Q: What chemical problem does this site pose for a binder?

A: The target is a clan AA aspartic protease from a Poribacteria bacterium, possibly just one domain of it. The site is largely strands, where exposed backbone groups and nonpolar side chains lie among charged residues. A binder has to cover the greasy parts while leaving the polar groups with partners or access to water. Every structure and binding effect discussed here is inferred by computation, not observed.

Q: Here are the target and the starting design, a 91-residue minibinder.

Target: MGIAYAAVKIKKFRDEAEPIELMMKVDSGSLMLTIPEWVQREFDFPLVRKERVRFADGRTAELDVVADVELEVCGRRGVFEALVLPGREYGLLGAVVMGVLDLILEPRELKLYPNPCSPEMPMTELE

Starting binder: SPRVERPFSEGDNVVLVYDDGTEEVFPVGDPNLSPEETYEAFVELLKRYYEHSDDLEMKRAILNNAIFYARRHGLEISEDVEKIRRELKKQ

Folding the sequences together gives this model.
């Protein structure tokens, strides 16, 4: 029923302005980082494409994908693409952000924290 | 006094869950509220979280969400919010 919130520092990549802290919802069931339209208006991230998406109710829409979204979550920083969702108050941290930053959602308390066993940069094993 | 463990979403509303097991609901996502009433709910959420938590990053996040809400609805930032903003800048 409930969804955890995380504090996220957000800014445009390579912008000299200080990042702004905002609440975002943590949703490991979603793939892509999403941001609401009002966040896009505040930061003016560059549009890179449109993507056709299917919602859980079967509806489809064509939504903007923006780039240069720099996030810091739980002390770990990365730059991502984000899907811009209309009619939402909060963005979603999805599986891409959690995987790239190697974050763990503790299931009993719904807390997000960095994987204590990871290096600063995730590694991919080559065979 | 009890401390906030973490804020949770219930629909688009925010729930503070305290370490003594009590909960408070802030109807920031209630579609039946006016923007003024919704902003008041954000302000109450901010006050309760600020007083009952030591998590500076989340305090600042809640503050900013409240301020941006007021701005996009043309609402005045209350003195209570300005006071909290000044205090958080000192930390």
């Amino acid at each position: 029923m409930g969804i955890a919130y995380a504090a996220v520092k957000i800014k445009k990549f390579r912008d000299e302005a200080e990042p702004i802290e905002l609440m975002m919802k943590v949703d490991s069931g979603s793939l892509m980082l999403t941001i609401p339209e009002w966040v896009q208006r505040e930061f003016d991230f560059p549009l890179v494409r449109k993507e056709r998406v299917r919602f859980a109710d079967g509806r489809t829409a064509e939504l903007d994908v923006v780039a240069d979204v720099e996030l810091e979550v739980c002390g770990r920083r990365g730059v991502f693409e984000a899907l811009v969702l209309p009619g939402r108050e909060y963005g979603l941290l999805g599986a891409v952000v959690m995987g790239v930053l190697d974050l763990i959602l503790e299931p009993r308390e719904l807390k997000l924290y960095p994987n204590p066993c990871s290096p600063e940069m995730p590694m991919t094993e080559l065979e | 006094s009890p401390r906030v463990e973490r804020p949770f979403s219930e629909g688009d509303n925010v729930v503070l869950v305290y370490d003594d097991g009590t909960e408070e609901v802030f109807p920031v996502g209630d579609p039946n509220l006016s923007p003024e009433e919704t902003y008041e709910a954000f302000v109450e959420l901010l006050k309760r979280y600020y007083e009952h938590s030591d998590d500076l990053e989340m305090k600042r996040a809640i503050l900013n969400n409240a301020i941006f809400y007021a701005r996009r609805h043309g609402l005045e930032i209350s003195e209570d919010v300005e006071k909290i903003r000044r205090e958080l800048k000192k930390q």

How do they meet?

A: The binder's first strand runs beside target I3 and Y5, and the following loop reaches target K25. Its second helix lies across target A7 and I20 through M23, extending to W38 and E89. Each mutant is compared with the template, meaning the best design so far, and mutations always refer to the binder.

Q: What happens with D12→M/R72→N?

A: The pair is predicted to destabilize the complex severely. Loop residue D12 forms a salt bridge with target K25, while R72, on the second helix, lies against target W38 and pairs with E89. N72 keeps only the W38 contact, and M12 moves to target R88, Y90 and L92. The binder shifts, losing its backbone hydrogen bond to target I3. Either lost charge could contribute.

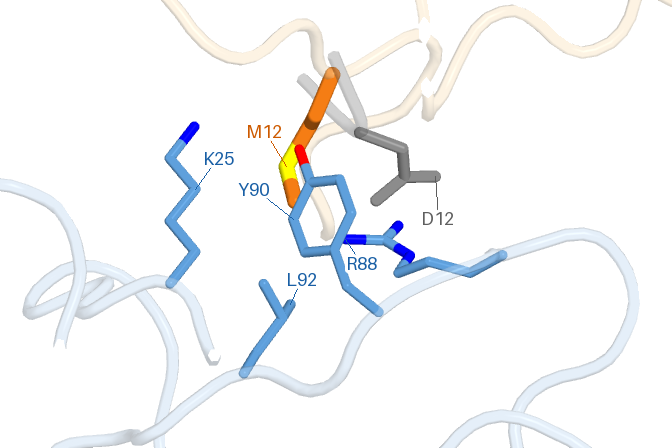
D12→M with target K25, R88, Y90 and L92, the old binder overlaid on the new pose; in close-ups the old side chain is gray, the new one orange and the target's residues blue. These views use one predicted model apiece and draw its polar contacts as dashes; the discussion ignores those that don't recur across predictions.

Q: And R72→M alone?

A: It is predicted to be very damaging, and the binder has no reliable placement. Methionine is long and flexible like arginine but cannot form the salt bridge with target E89, which suggests that a nonpolar chain beside W38 is insufficient.

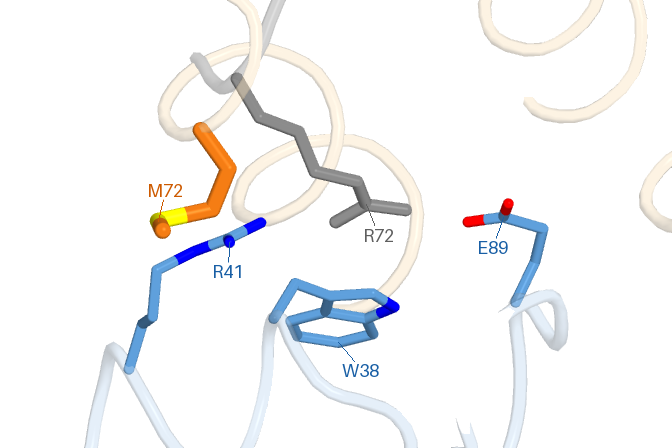
R72→M with target W38, R41 and E89.

Q: How does R6→K/F68→L fare?

A: Predicted binding diminishes sharply. On the first strand, R6 only grazes target E109, and K6 has no lasting contact. On the second helix, F68 spans target I20, L22, W38 and E42, whereas L68 reaches only W38. The binder shifts, and its E57 loses a salt bridge to target K9. Losing the broad ring is the likelier cause, though the mutations are not separated.

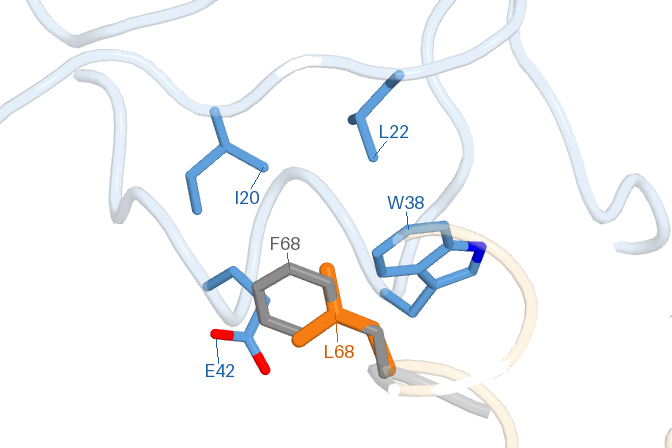
F68→L with target I20, L22, W38 and E42.

Q: What about P7→W/A61→Y?

A: Together they are predicted to destabilize the complex greatly, leaving its arrangement uncertain. P7, in the first strand, rests on target Y5. A61, in the second helix, nestles among target A7, E21, L22 and M23. A tyrosine probably cannot fit where that methyl group sits, but the tryptophan may also be responsible.

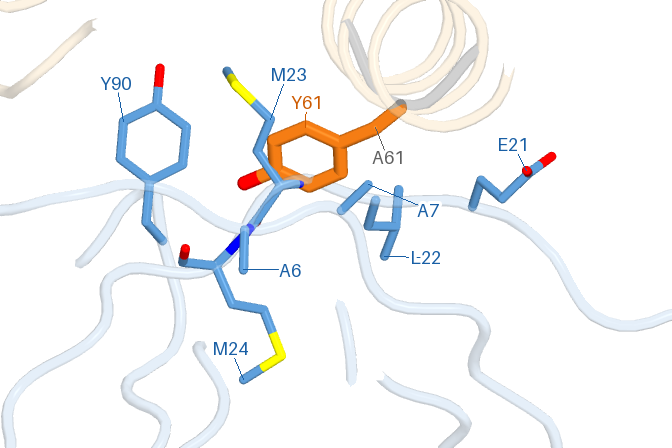
A61→Y overlaid on the earlier pose, with target A6, A7, E21 through M24, and Y90.

Q: What does R72→I do?

A: It is predicted to diminish binding drastically, with no dependable pose. Isoleucine might suit the ring of target W38, but it is shorter than arginine and offers E89 no charge. As with methionine, hydrophobicity seems a poor substitute.

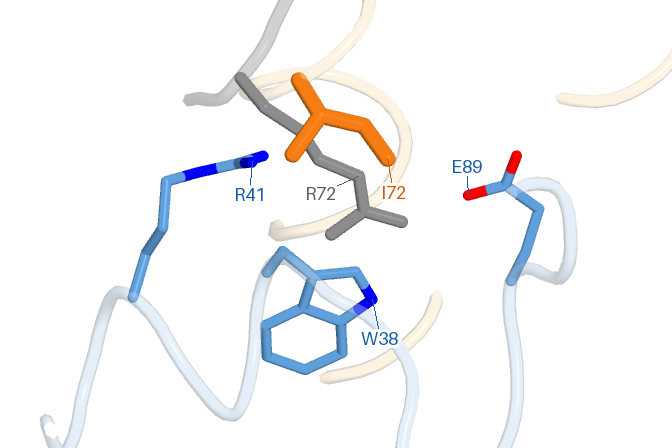
R72→I with target W38, R41 and E89.

Q: Take E57→D/N64→A, both in the second helix.

A: This mutant is predicted to be highly damaging. E57 pairs with target K9; the shorter D57 loses that bridge and sits near target E21, a like charge. N64 touches target I20 and hydrogen-bonds to the E21 backbone, while A64 hardly reaches E21. Repulsion and the missing hydrogen bond may both count.

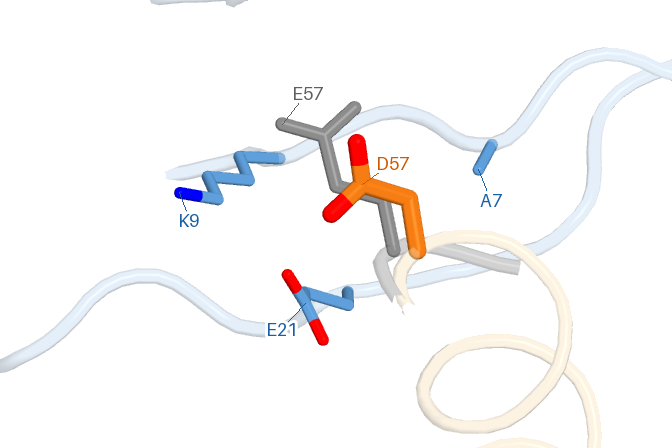
E57→D with target A7, K9 and E21.

Q: And S9→A/N65→D?

A: The combination is predicted to stabilize the complex, and it becomes the template. In the first strand, A9 keeps serine's backbone hydrogen bond to target I3 and its contact with Y5, and adds close contact with I3 and K25. In the second helix, D65 touches target M23 and bonds to its backbone, just as asparagine does. Binder R6 also settles against target E109. Closer packing around alanine is a plausible explanation, but neither mutation can be credited alone.

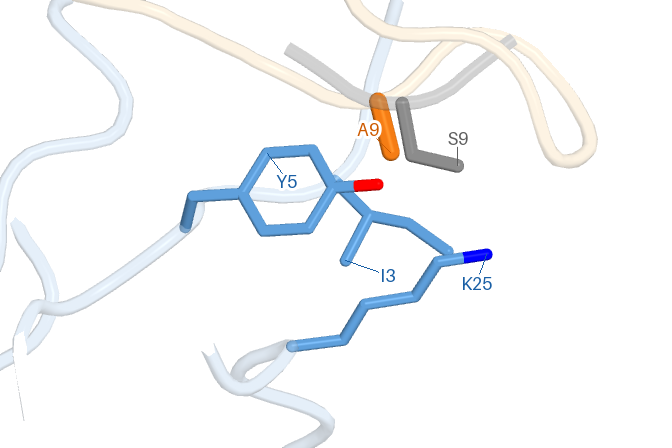
S9→A with target I3, Y5 and K25.

Q: What follows from D65→L?

A: Binding is predicted to diminish. Leucine touches target W38 and Y90 as well as M23, but its side chain cannot hydrogen-bond to the M23 backbone. Binder A61 also loses contact with target A7. The extra nonpolar contact apparently does not repay those losses.

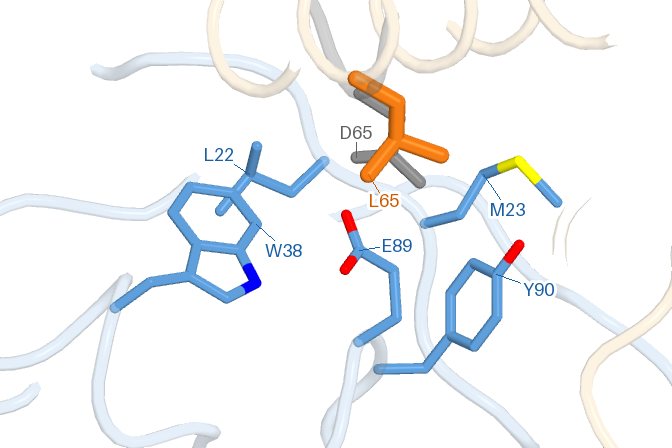
D65→L with target L22, M23, W38, E89 and Y90.

Q: How about V14→I/M58→L?

A: These are predicted to destabilize the complex. In the second strand, I14 keeps valine's contact with target Y5 and adds M23. In the second helix, M58 lies across target Y5, A6, A7 and M23, while L58 retains only A7 and M23. Branched leucine may lack methionine's reach, though the change at 14 could also matter.

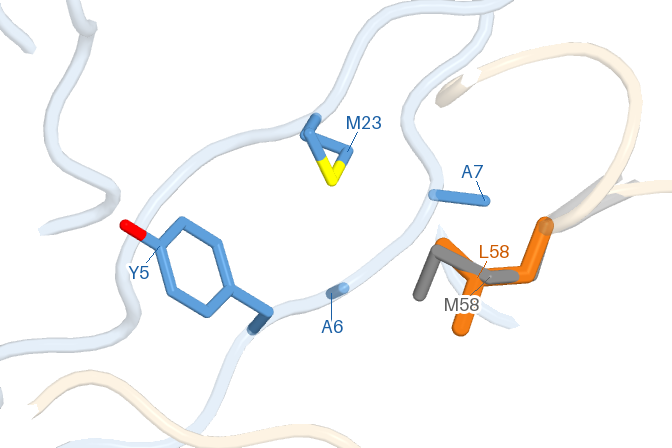
M58→L with target Y5, A6, A7 and M23.

Q: What is the effect of A9→H?

A: It is predicted to be damaging. Histidine keeps the backbone bond to target I3 and the contacts with I3, Y5 and K25, and even adds a hydrogen bond to K25. The contacts do not explain the decline; the ring may simply be too bulky here.

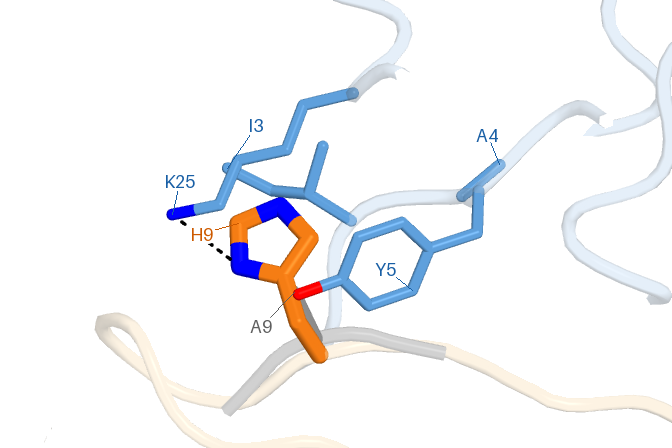
A9→H with target I3, A4, Y5 and K25.

Q: And D12→Y/R72→Y?

A: A large destabilization is predicted, and no convincing arrangement emerges. Tyrosine is neutral, so it can reproduce neither D12's salt bridge to target K25 nor R72's to E89. The other replacements of R72 suggest that this mutation could be enough to explain the loss.

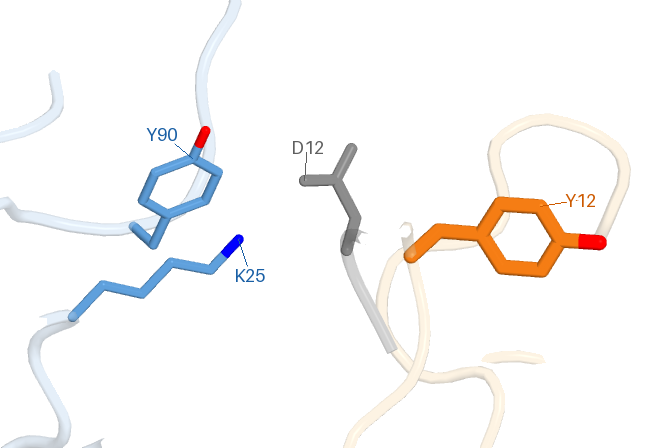
D12→Y overlaid on the earlier pose, with target K25 and Y90.

Q: What if the charge is reversed, with R72→E?

A: That is predicted to diminish binding heavily. Glutamate gives up target W38 and E89 and pairs with target R41 instead. Binder R71 gains a bridge to target E42, while binder D12 loses its bridge to K25. The new ion pairs seem unable to replace arginine's combination of packing and charge.

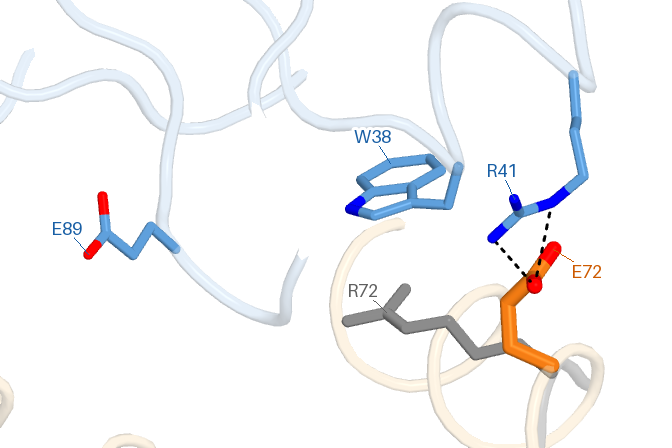
R72→E with target W38, R41 and E89.

Q: What does R60→A do?

A: It is predicted to be tolerated, with essentially no change, so the template stays. In the template, this arginine on the second helix touches target E21 and forms a salt bridge with it. Alanine keeps the contact without the bridge. That ion pair may be worth little because water competes for both charges.

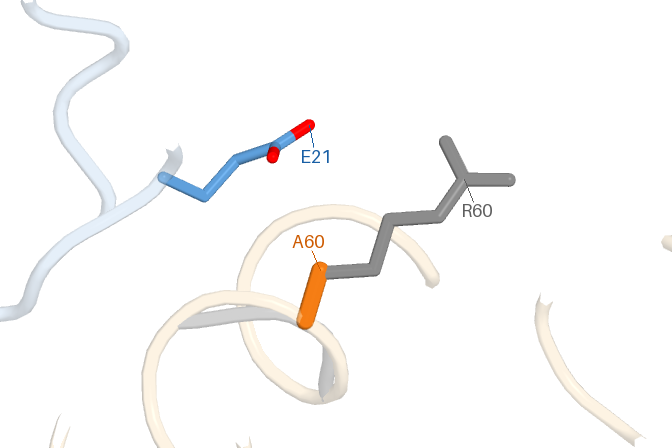
R60→A with target E21.

Q: How does A9→F compare?

A: The complex is predicted to be destabilized. Phenylalanine preserves the backbone bond to target I3 and touches Y5, K25 and Y90, but no longer nestles against I3. Binder M58 also loses target A6. With both histidine and phenylalanine falling behind, this position appears to prefer a small side chain.

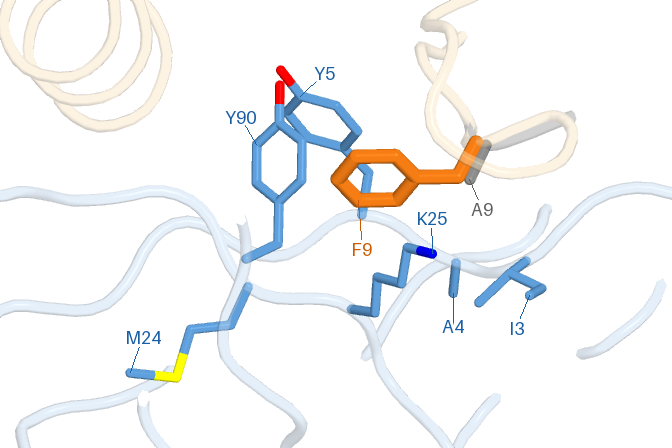
A9→F with target I3, A4, Y5, M24, K25 and Y90.

Q: What about P7→L?

A: It is predicted to boost binding and is carried forward in the new template. Leucine rests on target Y5, as proline does. Meanwhile, binder R6 loses a hydrogen bond to the backbone of target E109, and binder G11 and D12 lose their hydrogen bond and salt bridge to target K25. The contacts do not account for the gain. Leucine may fit Y5 better, or suit a strand better than proline, which has a constrained backbone and no amide hydrogen.

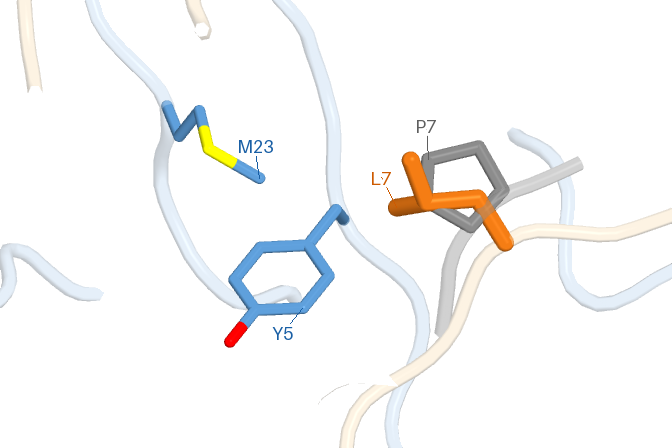
P7→L with target Y5 and M23.

Q: And D65→E?

A: This is predicted to be tolerated, leaving binding about level and the template unchanged. Glutamate still touches target M23 and hydrogen-bonds to its backbone. Set beside the leucine result, that suggests the polar tip matters more than the exact length.

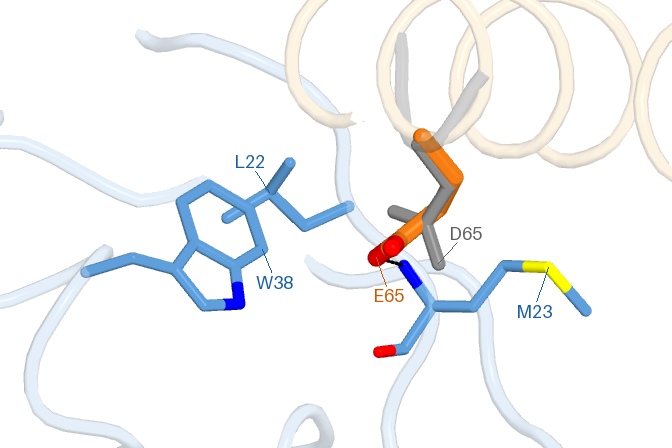
D65→E with target L22, M23 and W38.

Q: What happens with N64→L?

A: The prediction is severely diminished binding, with the binder's position unresolved. Leucine is similar in size to asparagine and might suit target I20, but its side chain cannot bond to the E21 backbone. Alanine also lacks that ability, so both results are consistent with an important hydrogen bond.

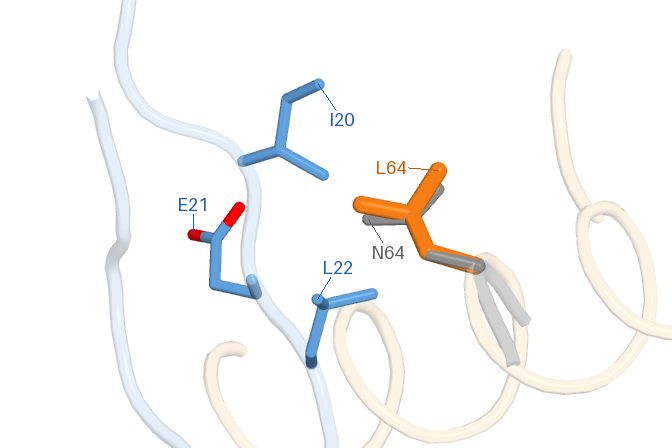
N64→L overlaid on the earlier pose, with target I20, E21 and L22.

Q: And A61→D?

A: It is predicted to be extremely damaging, and no trustworthy pose remains. Aspartate would push a larger, charged group into the snug space among target A7, L22 and M23, close to the acidic E21. Crowding would fit the earlier tyrosine mutant too, and burying a charge probably adds to the cost.

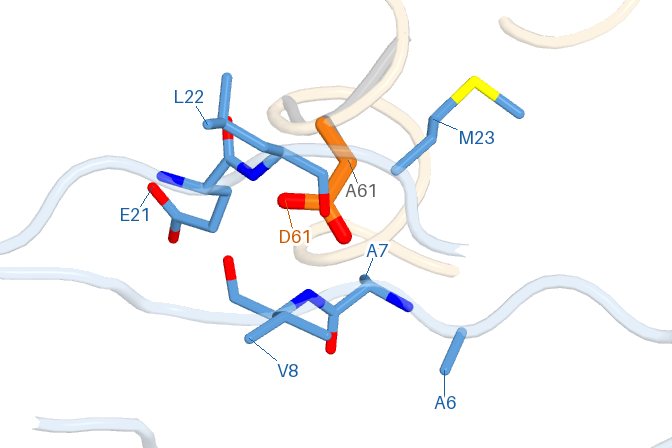
A61→D overlaid on the earlier pose, with target A6, A7, V8 and E21 through M23.

Q: What does F68→P do?

A: It is predicted to destabilize the complex strongly. Proline keeps target W38 but loses I20, L22 and E42, and binder E57 ends up near the like charge of target E21. Leucine leaves the same surface uncovered, which points to a need for the broad ring. Proline may also distort the helix.

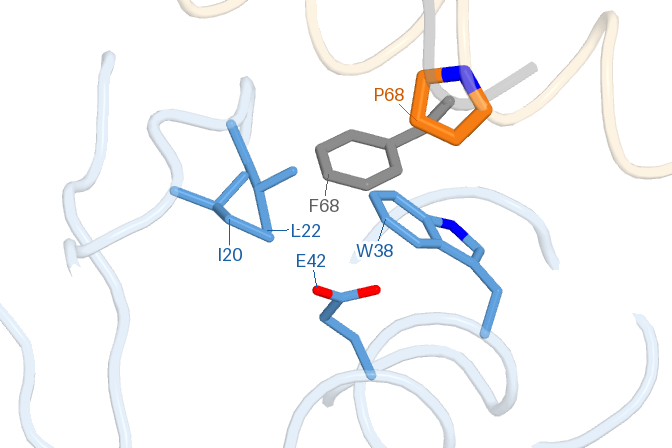
F68→P with target I20, L22, W38 and E42.

Q: Which design comes out best overall?

A: The one carrying P7→L/S9→A/N65→D. It is predicted to bind far better than the starting design, and its interface is modelled with confidence.

Final binder: SPRVERLFAEGDNVVLVYDDGTEEVFPVGDPNLSPEETYEAFVELLKRYYEHSDDLEMKRAILNDAIFYARRHGLEISEDVEKIRRELKKQ

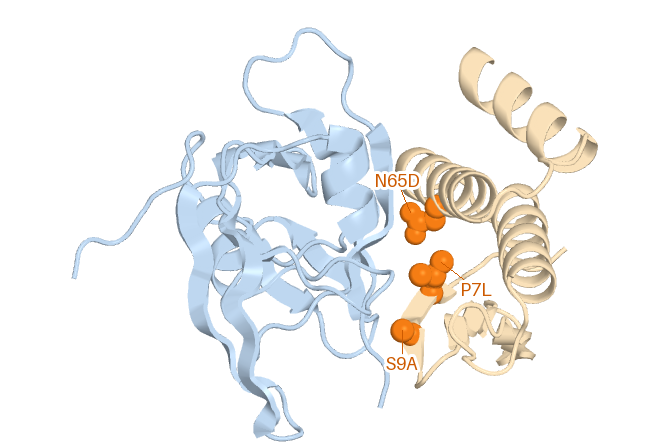
The whole final complex, with the target pale blue, the binder pale orange and the side chains that differ from the start as orange spheres.

Q: So what does this target want from a binder?

A: The predictions favor a helix fitted closely to the target's strands. It needs a tiny side chain at binder position 61, against target A7 and E21 through M23, and a broad aromatic ring at 68, over I20, L22 and W38. Asparagine at 64 and a hydrogen-bonding residue at 65, where aspartate and glutamate do about equally well, engage the target backbone. Arginine at 72 serves both W38 and E89, and no replacement tried comes close. M58 and E57, facing target Y5 through A7 and K9, also look worth keeping, though their evidence comes from double mutants.

On the binder's first strand, the predictions favor leucine at 7 against target Y5 and a small residue at 9, whose backbone bonds to I3. The salt bridges from binder D12 and R60 appear dispensable. They disfavor rings at 9, bulk or charge at 61, nonpolar replacements at 64, 65 and 72, and a smaller side chain at 68, and they show that an added contact does not necessarily make a better design.